The target is the bacterial small ribosomal subunit protein bS18.

Target sequence: MAQQRKQQRNNTPKKQEKRYCFFKAYDIEDVDYKDIETLRRFLSSNMKIKPRRKTGLSAKYQRKVAKAIKQARIAGLLGFTAK

Starting antibody Fv, numbered sequentially along each chain: VH: QVQLQQSDAELVKPGASVKISCKASGYTITSQYMHWAKQKPEQGLEWIGYINPKSGSTKYNEKFKGKATLTADKSSSTAYMQLNSLTSEDSAVYFCKRQVPPHWGQGTTLTVSS VL: DIQMTQSPASLSVSVGETVTITCRASENINKLLAWYQQKQGKSPQLLVYAFNDLKDGVPSRFSGSGSGTQYSLKINSLQSEDFGSYYCQHDRKYPTTFGGGTRLEIK

Co-folded model of the target and the binder:
């Protein structure tokens, strides 16, 4: 039985009142720990991971972002504190 | 520091084909679509299409179907665009571009001369 | 296809002035719009994406705004390094089309 695995981005209008998941809006499946520019969007000025309310991420992508930030810190690409 | 390094300028005769490369660094190429665009001074910028380097799936602007073929090599972190049956209308600067946040390659100038 | 109408096509202004460049889409693009600056002989460079997200390192004198079909790039207190061409591009659906560009000349 065939089914739709995901919405096509170019055919699906988005609601305007609340910001939805950045990765879903741009049809990005993977969170890349090497892409520090993107990961910094989800860190506070204190270099702490922002809560879902502030990120607008789905639970899936919030977990992926947290994992990617941890990987980036271990790899030396991203710091643990804002010093 | 995302960088997209494109291959050198090409000078070719009508009817030939060329393959332009775009090597990605500073991120994982399979994490996003790679887009291609054409720029002519009198016509501005045109979107050619994208490739998903992870799956190999593509989407083309109808204007470029049959003209452009997009491929990617995950192991070398390189995307490719082949342009076929070249005419003078294909003379332009061609760019690769990462989906988001957008980063552009430096451009590859193609000159098709009889 | 979504058509992007960018205005003005060209603009001559003095350093220190404030400039607004406008892009109008033929249908709702849901804030999925980017602004690029292009210097002569160079590739486009990102200024703003997702309508108002300023790229890291871009001066705060640049700002994006808009909703629905109408979007603007504002440059406060123009500097001499701001001359060049400016383009918008929507990312709402394929083909993702560009505005026709705005050539910004200083002086």
């Amino acid at each position: 039985m065939a089914q739709q695995r995901k919405q096509q981005r170019n055919n699906t209008p988005k609601k305007q009142e609340k910001r939805y998941c950045f990765f879903k809006a741009y049809d990005i499946e993977d969170v890349d720990y090497k892409d520090i520019e993107t990961l910094r969007r989800f860190l506070s000025s204190n270099m702490k991971i922002k809560p879902r309310r502030k990120t607008g991420l789905s639970a899936k992508y919030q977990r992926k972002v947290a994992k990617a930030i941890k990987q980036a810190r271990i790899a030396g690409l991203l710091g643990f504190t804002a010093k | 520091q995302v960088q997209l390094q494109q291959s050198d300028a090409e000078l070719v005769k009508p009817g030939a084909s060329v393959k332009i490369s775009c090597k990605a660094s500073g991120y994982t190429i399979t994490s996003q679509y790679m887009h291609w665009a054409k720029q002519k001074p009198e016509q501005g910028l045109e979107w050619i299409g994208y490739i998903n380097p992870k799956s190999g799936s593509t989407k083309y602007n109808e204007k470029f179907k049959g003209k452009a073929t997009l491929t990617a090599d995950k192991s070398s972190s390189t995307a490719y665009m082949q342009l076929n049956s070249l005419t003078s209308e294909d003379s332009a600067v061609y760019f690769c571009k990462r989906q988001v946040p957008p980063h552009w390659g430096q451009g590859t100038t193609l000159t098709v001369s009889s | 296809d979504i058509q992007m109408t960018q205005s003005p096509a060209s603009l001559s202004v003095s350093v220190g002035e404030t400039v607004t460049i406008t892009c109008r889409a033929s249908e709702n693009i849901n804030k999925l719009l980017a602004w690029y600056q292009q210097k002569q002989g160079k590739s486009p460079q990102l200024l703003v994406y997702a309508f108002n997200d300023l790229k890291d390192g871009v001066p705060s004198r640049f700002s994006g705004s808009g909703s629905g079909t109408q979007y603007s790039l504002k440059i406060n207190s123009l500097q001499s390094e701001d001359f060049g061409s400016y383009y918008c591009q929507h990312d709402r659906k394929y083909p993702t089309t560009f505005g026709g560009g705005t050539r910004l000349e200083i002086k």

All structures and binding effects described here are computed estimates, and none has been tested by experiment.

According to the prediction, the heavy-chain p.Ile29Phe variant binds the target better than the starting design. Neither side chain at this CDR-H1 position makes a steady target contact, so contacts do not explain the gain. The pose shifts, possibly because the larger ring repacks the loop. This variant becomes the incumbent, the best design so far and the basis for further edits.

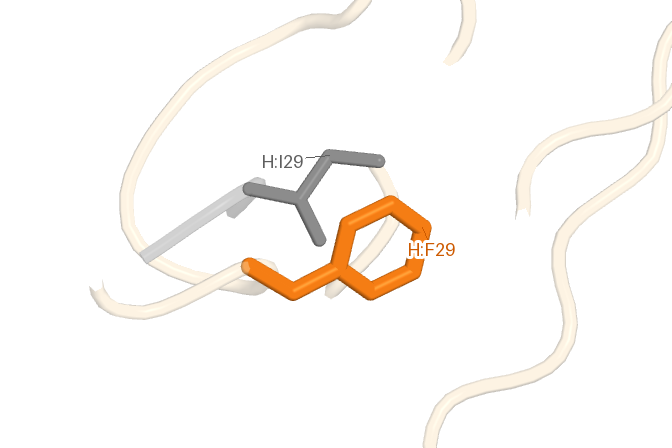
Heavy-chain p.Ile29Phe, with no target residue near enough to draw; close-ups show old side chains in gray, new ones in orange and target residues in blue. In every panel, a dashed line is a polar contact in that particular model; the text goes by what most predictions agree on, which may be fewer bonds.

The interface of heavy-chain p.Val100Thr/p.His103Lys with light-chain p.Lys93Glu is likely much weaker than the incumbent's. In CDR-H3, Val100 rests against target Phe22, Tyr26 and Ile28, and His103 hydrogen-bonds to target Glu37; Lys93 in CDR-L3 has no steady partner. The variant cannot be placed reliably on the target. A threonine hydroxyl may suit the hydrophobic patch poorly, but the edits are not separated, and all are discarded.

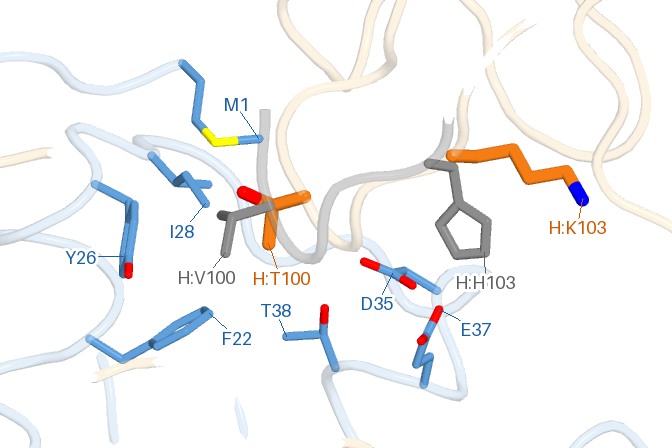
Heavy-chain p.Val100Thr/p.His103Lys laid onto the earlier design's pose, with target residues including Phe22, Tyr26, Ile28 and Glu37.

Light-chain p.Asp91Tyr/p.Lys93Val/p.Thr96Gln is likely, relative to the incumbent, highly detrimental to binding. Of these CDR-L3 residues, only Asp91 steadily touches the target, at Tyr26. A bulky ring there could crowd the site, although the variant yields no dependable pose in which to check this. The set is dropped.

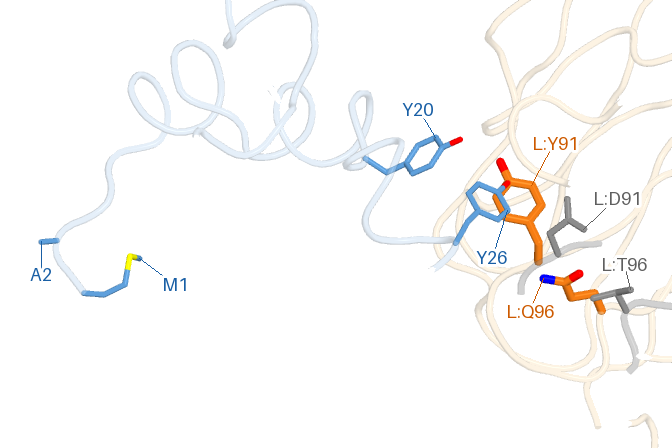
Light-chain p.Asp91Tyr/p.Thr96Gln, with target residues including Tyr20 and Tyr26.

The heavy-chain p.Arg98Asn form is predicted to grip the target far less tightly. Arg98 in CDR-H3 forms salt bridges with target Asp35 and Glu37, whereas the variant has no well-defined binding mode. Asparagine is short and neutral, which suggests that this acidic patch needs arginine's reach and positive charge. Arg98 stays.

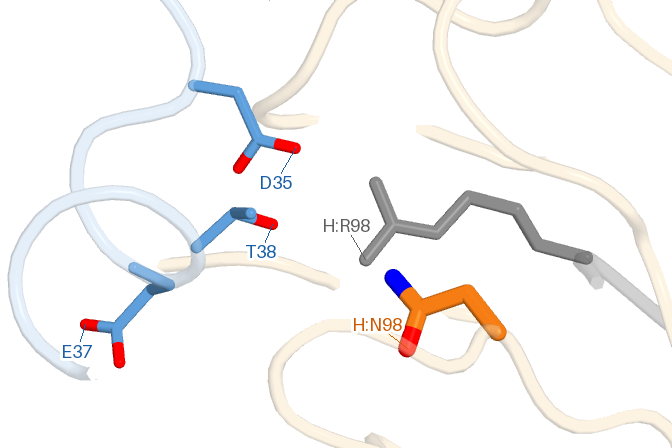
Heavy-chain p.Arg98Asn, with target Asp35, Glu37 and Thr38.

With heavy-chain p.Gln99Phe, the modeled interaction is severely undermined. Gln99, also in CDR-H3, hydrogen-bonds to the backbone of target Tyr26. A phenyl ring cannot supply that bond and needs more room, either of which could explain why the complex no longer models with confidence. Gln99 is retained.

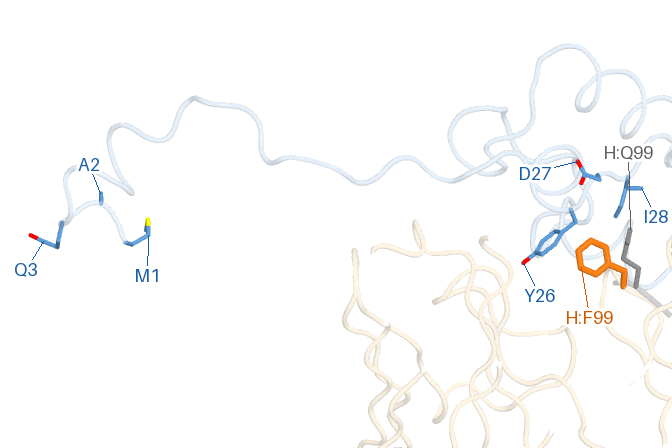
Heavy-chain p.Gln99Phe, with target residues including Tyr26, Asp27 and Ile28.

All told, heavy-chain p.Tyr33Lys with light-chain p.Lys31Tyr is expected to bind more strongly. In CDR-H1, Tyr33 only grazes target Asp27, while Lys33 forms a salt bridge with it. In CDR-L1, slight contact between Lys31 and target Glu17 gives way to packing of Tyr31 on target Tyr20. Heavy-chain Ser31 also gains a hydrogen bond to target Asp32, and light-chain Asp56 a salt bridge to target Arg40. Both new side chains suit their partners, charge against opposite charge and ring against ring, but their separate contributions are unknown. The pair is carried forward in the new incumbent.

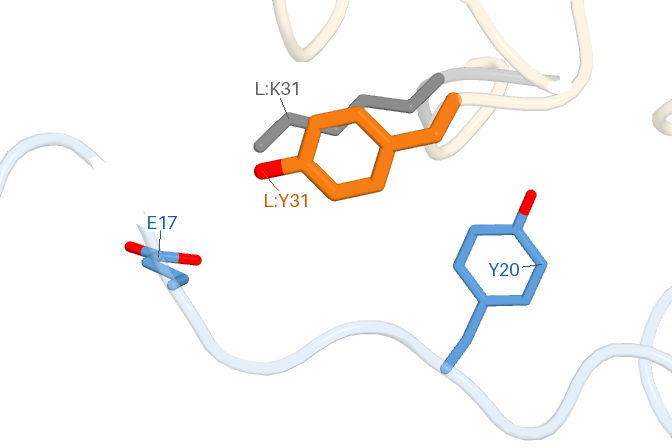
Light-chain p.Lys31Tyr, with target Glu17 and Tyr20.

According to the prediction, heavy-chain p.Ser31Thr binds about as well as the incumbent. Ser31 in CDR-H1 both touches and hydrogen-bonds to target Asp32. Threonine loses the bond but lies against target Asp30 as well as Asp32, so added packing may offset the loss. The edit is not adopted.

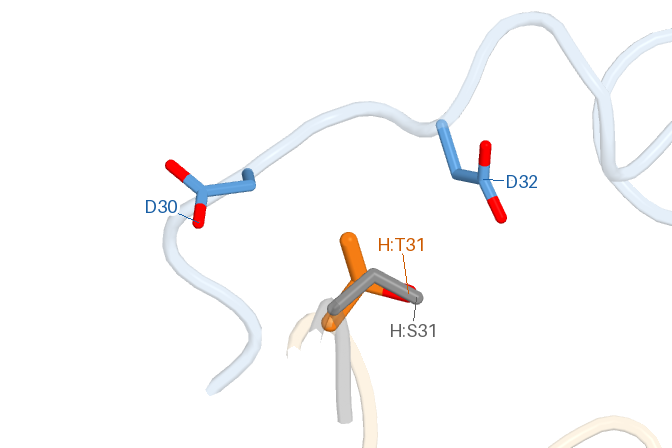
Heavy-chain p.Ser31Thr, with target Asp30 and Asp32.

The interface of light-chain p.Asp56Glu is likely about equal to the incumbent's. Either acid at this CDR-L2 position pairs with target Arg40, and the extra methylene appears to add nothing. Asp56 remains.

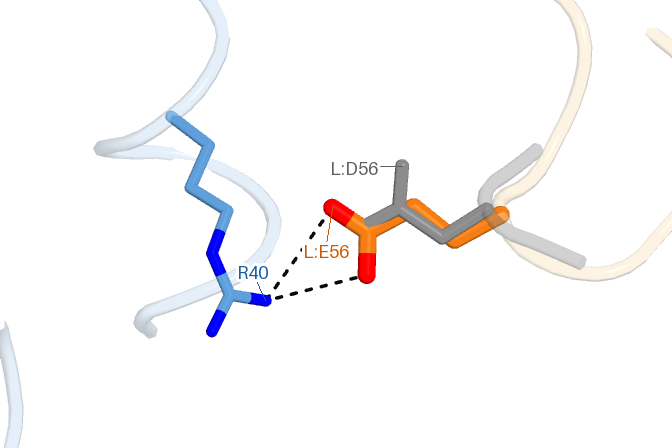
Light-chain p.Asp56Glu, with target Arg40.

Light-chain p.Phe51Ala is likely neutral for binding. Neither residue at this CDR-L2 position steadily contacts the target. Elsewhere, light-chain Tyr31 gains packing on target Gln16, and light-chain Asp56 loses its bridge to target Arg40. These changes may cancel or may simply be minor, and the incumbent stands.

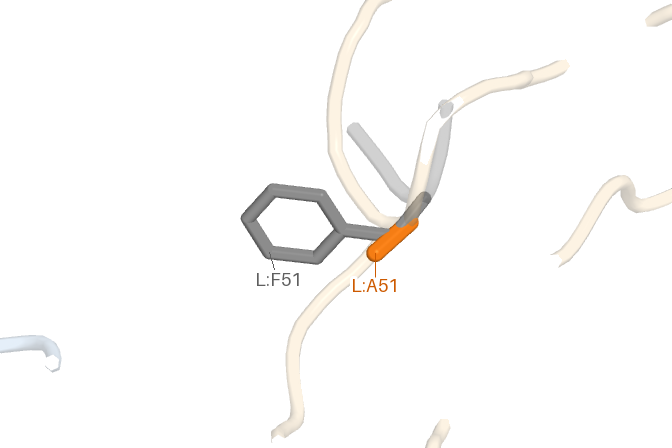
Light-chain p.Phe51Ala, with no target residue near enough to draw.

The form carrying heavy-chain p.Ser55Asn and light-chain p.Lys55Gly/p.Tyr94Thr is predicted to grip the target more tightly. The edited CDR-H2 and CDR-L3 positions make no steady target contact before or after, and glycine in CDR-L2 gives up the salt bridge from Lys55 to target Glu37. Heavy-chain Lys54, however, gains a bridge to target Glu29, while light-chain Asp56 now lies against Glu37 despite their like charges. The contacts explain the gain only in part, and a small resettling of the loops may contribute. No single edit can be credited, and all three enter the incumbent.

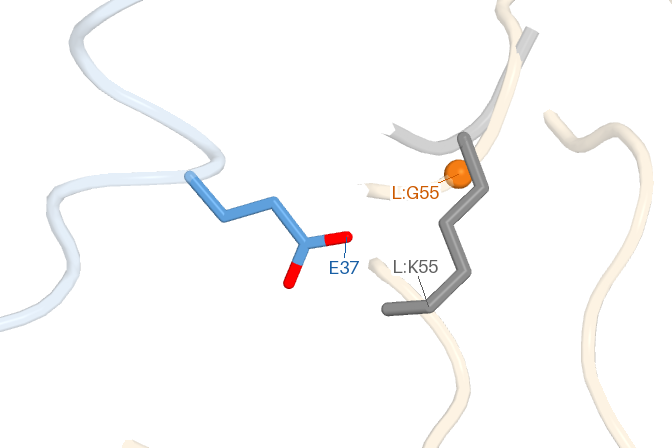
Light-chain p.Lys55Gly, with target Glu37.

With heavy-chain p.Pro101Arg and light-chain p.Asp53Glu, the computed interaction is greatly undermined. Pro101 in CDR-H3 sits against target Glu37; arginine keeps that contact, touches target Thr38 and pairs with target Asp35. In CDR-L2, Glu53 bridges to target Lys15 and Lys18 and merely touches target Arg41, the charge partner of Asp53. Heavy-chain Val100 and light-chain Phe51 gain some packing, but the heavy chain loses its links from Arg98 to target Asp35, His103 to target Glu37 and Ser31 to target Asp32. The new charge pairs seem to displace more valuable ones, and removing proline may also loosen the loop. Neither edit is kept.

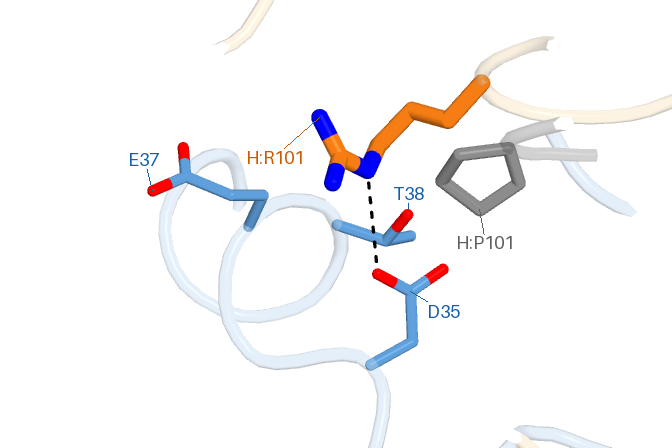
Heavy-chain p.Pro101Arg, with target Asp35, Glu37 and Thr38.

Overall, light-chain p.Asn52Asp is expected to bind much as the incumbent does. Asn52 in CDR-L2 has no steady partner, and aspartate only brushes target Lys15 and Gln16. The added charge forms no salt bridge, which may explain its lack of effect. It is not carried forward.

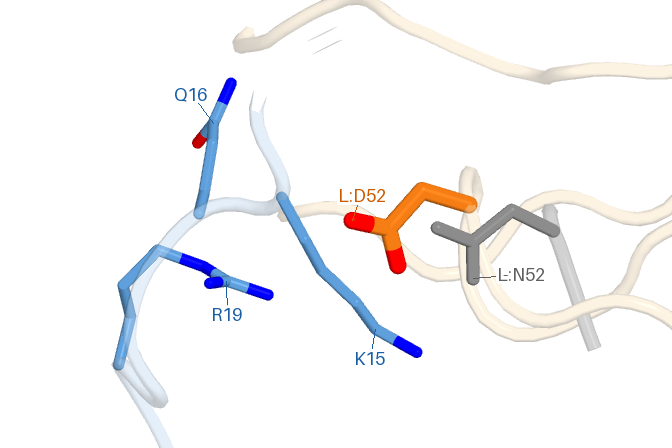
Light-chain p.Asn52Asp, with target Lys15, Gln16 and Arg19.

According to the prediction, heavy-chain p.Val100Asn with light-chain p.Tyr49Ile/p.Asp91Met binds far worse than the incumbent. Val100 covers target Phe22 and Tyr26, but asparagine keeps only Tyr26. Framework Tyr49 lies against target Phe22 and Arg41, whereas isoleucine makes only glancing contact with Tyr26 and Arg41. Met91 touches Tyr26 as Asp91 does, and heavy-chain Ser31 loses its bond to target Asp32. Loss of packing around Phe22 from both chains is a plausible cause, though it is not isolated. The set is discarded.

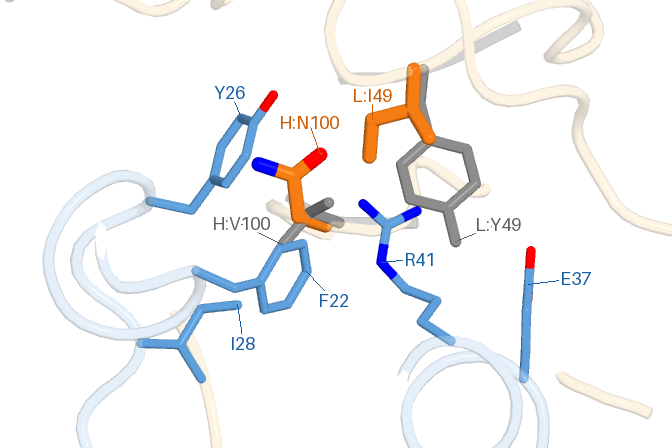
Heavy-chain p.Val100Asn and light-chain p.Tyr49Ile, with target Phe22, Tyr26, Ile28, Glu37 and Arg41.

The interface of heavy-chain p.Ser31Thr with light-chain p.Phe51Ala/p.Asp91Glu is likely on a par with the incumbent's. Thr31 again trades a hydrogen bond for broader packing, Ala51 makes no steady contact, and Glu91 preserves the contact with target Tyr26. Target Lys18 gains hydrogen bonds with light-chain Asn52 and the Ala50 backbone, plus a salt bridge with light-chain Asp53. These additions bring no evident net benefit, and the incumbent is unchanged.

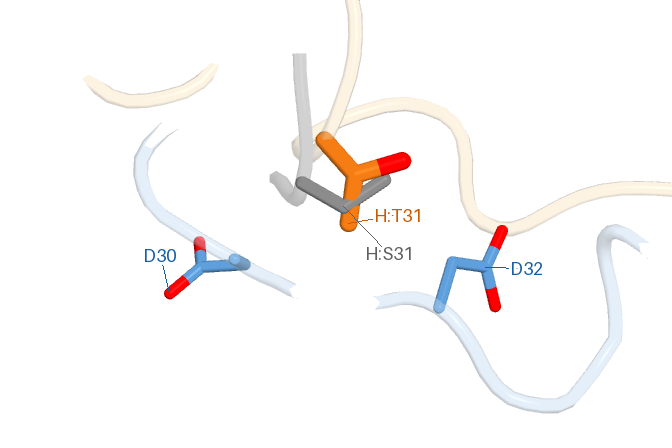
Heavy-chain p.Ser31Thr, with target Asp30 and Asp32.

Heavy-chain p.Arg98Leu with light-chain p.Asp56Glu is likely detrimental to binding. Leucine loses the salt bridge from Arg98 to target Asp35 and makes no steady contact in its place. Glu56 keeps the bridge to target Arg40, stays near the like-charged target Glu37 and adds a backbone hydrogen bond with it. Light-chain Tyr49 no longer packs on target Arg41. Because p.Asp56Glu alone is neutral in an earlier incumbent and p.Arg98Asn alone is damaging, loss of arginine is the more probable cause. Both edits are dropped.

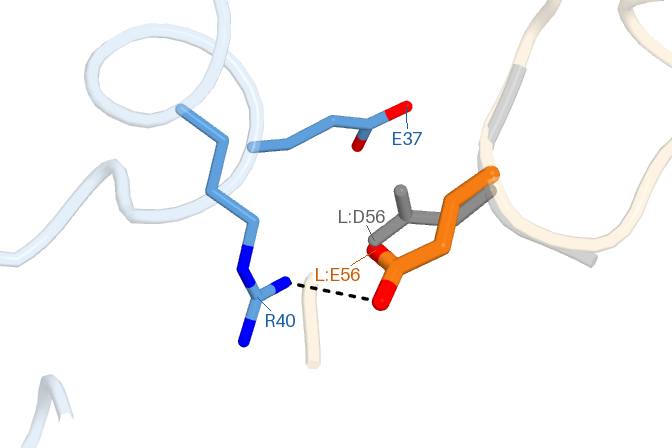
Light-chain p.Asp56Glu, with target Glu37 and Arg40.

The best design overall combines heavy-chain p.Ile29Phe/p.Tyr33Lys/p.Ser55Asn with light-chain p.Lys31Tyr/p.Lys55Gly/p.Tyr94Thr. Its interface is modeled with confidence, and it is predicted to bind far better than the starting design.

Final sequence: VH: QVQLQQSDAELVKPGASVKISCKASGYTFTSQKMHWAKQKPEQGLEWIGYINPKNGSTKYNEKFKGKATLTADKSSSTAYMQLNSLTSEDSAVYFCKRQVPPHWGQGTTLTVSS VL: DIQMTQSPASLSVSVGETVTITCRASENINYLLAWYQQKQGKSPQLLVYAFNDLGDGVPSRFSGSGSGTQYSLKINSLQSEDFGSYYCQHDRKTPTTFGGGTRLEIK

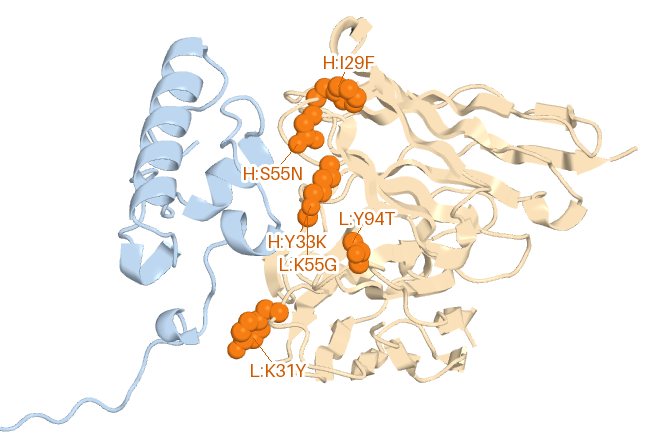
The final complex, with the target in pale blue, the binder in pale orange and side chains that differ from the start as orange spheres.

The predictions favor a binder that meets the target's acidic loop with positive charge: heavy-chain Lys33 at Asp27, Lys54 at Glu29 and Asp30, and Arg98 at Asp35. Heavy-chain hydrogen bonds complete this surface, from Thr28 and Ser31 to target Asp32, Gln99 to the target Tyr26 backbone and His103 to target Glu37. The target's Tyr20 and helical Phe22 and Tyr26 favor nonpolar or aromatic cover, supplied by heavy-chain Val100 and light-chain Tyr31, Leu32 and Tyr49. Light-chain acids Asp53 and Asp56 pair with target Arg41 and Arg40, although the latter bridge appears dispensable.

The clearest changes to avoid are neutral replacements for heavy-chain Arg98 and a bulky aromatic in place of Gln99. Evidence from combined edits also cautions against polar residues at heavy-chain position 100, arginine in place of Pro101, removal of the light-chain Tyr49 ring and tyrosine at light-chain position 91. Extra contacts with target Lys15, Gln16 and Lys18 bring no predicted net gain in these variants, so the models favor preserving the CDR-H3 contacts over extending the interface in that direction.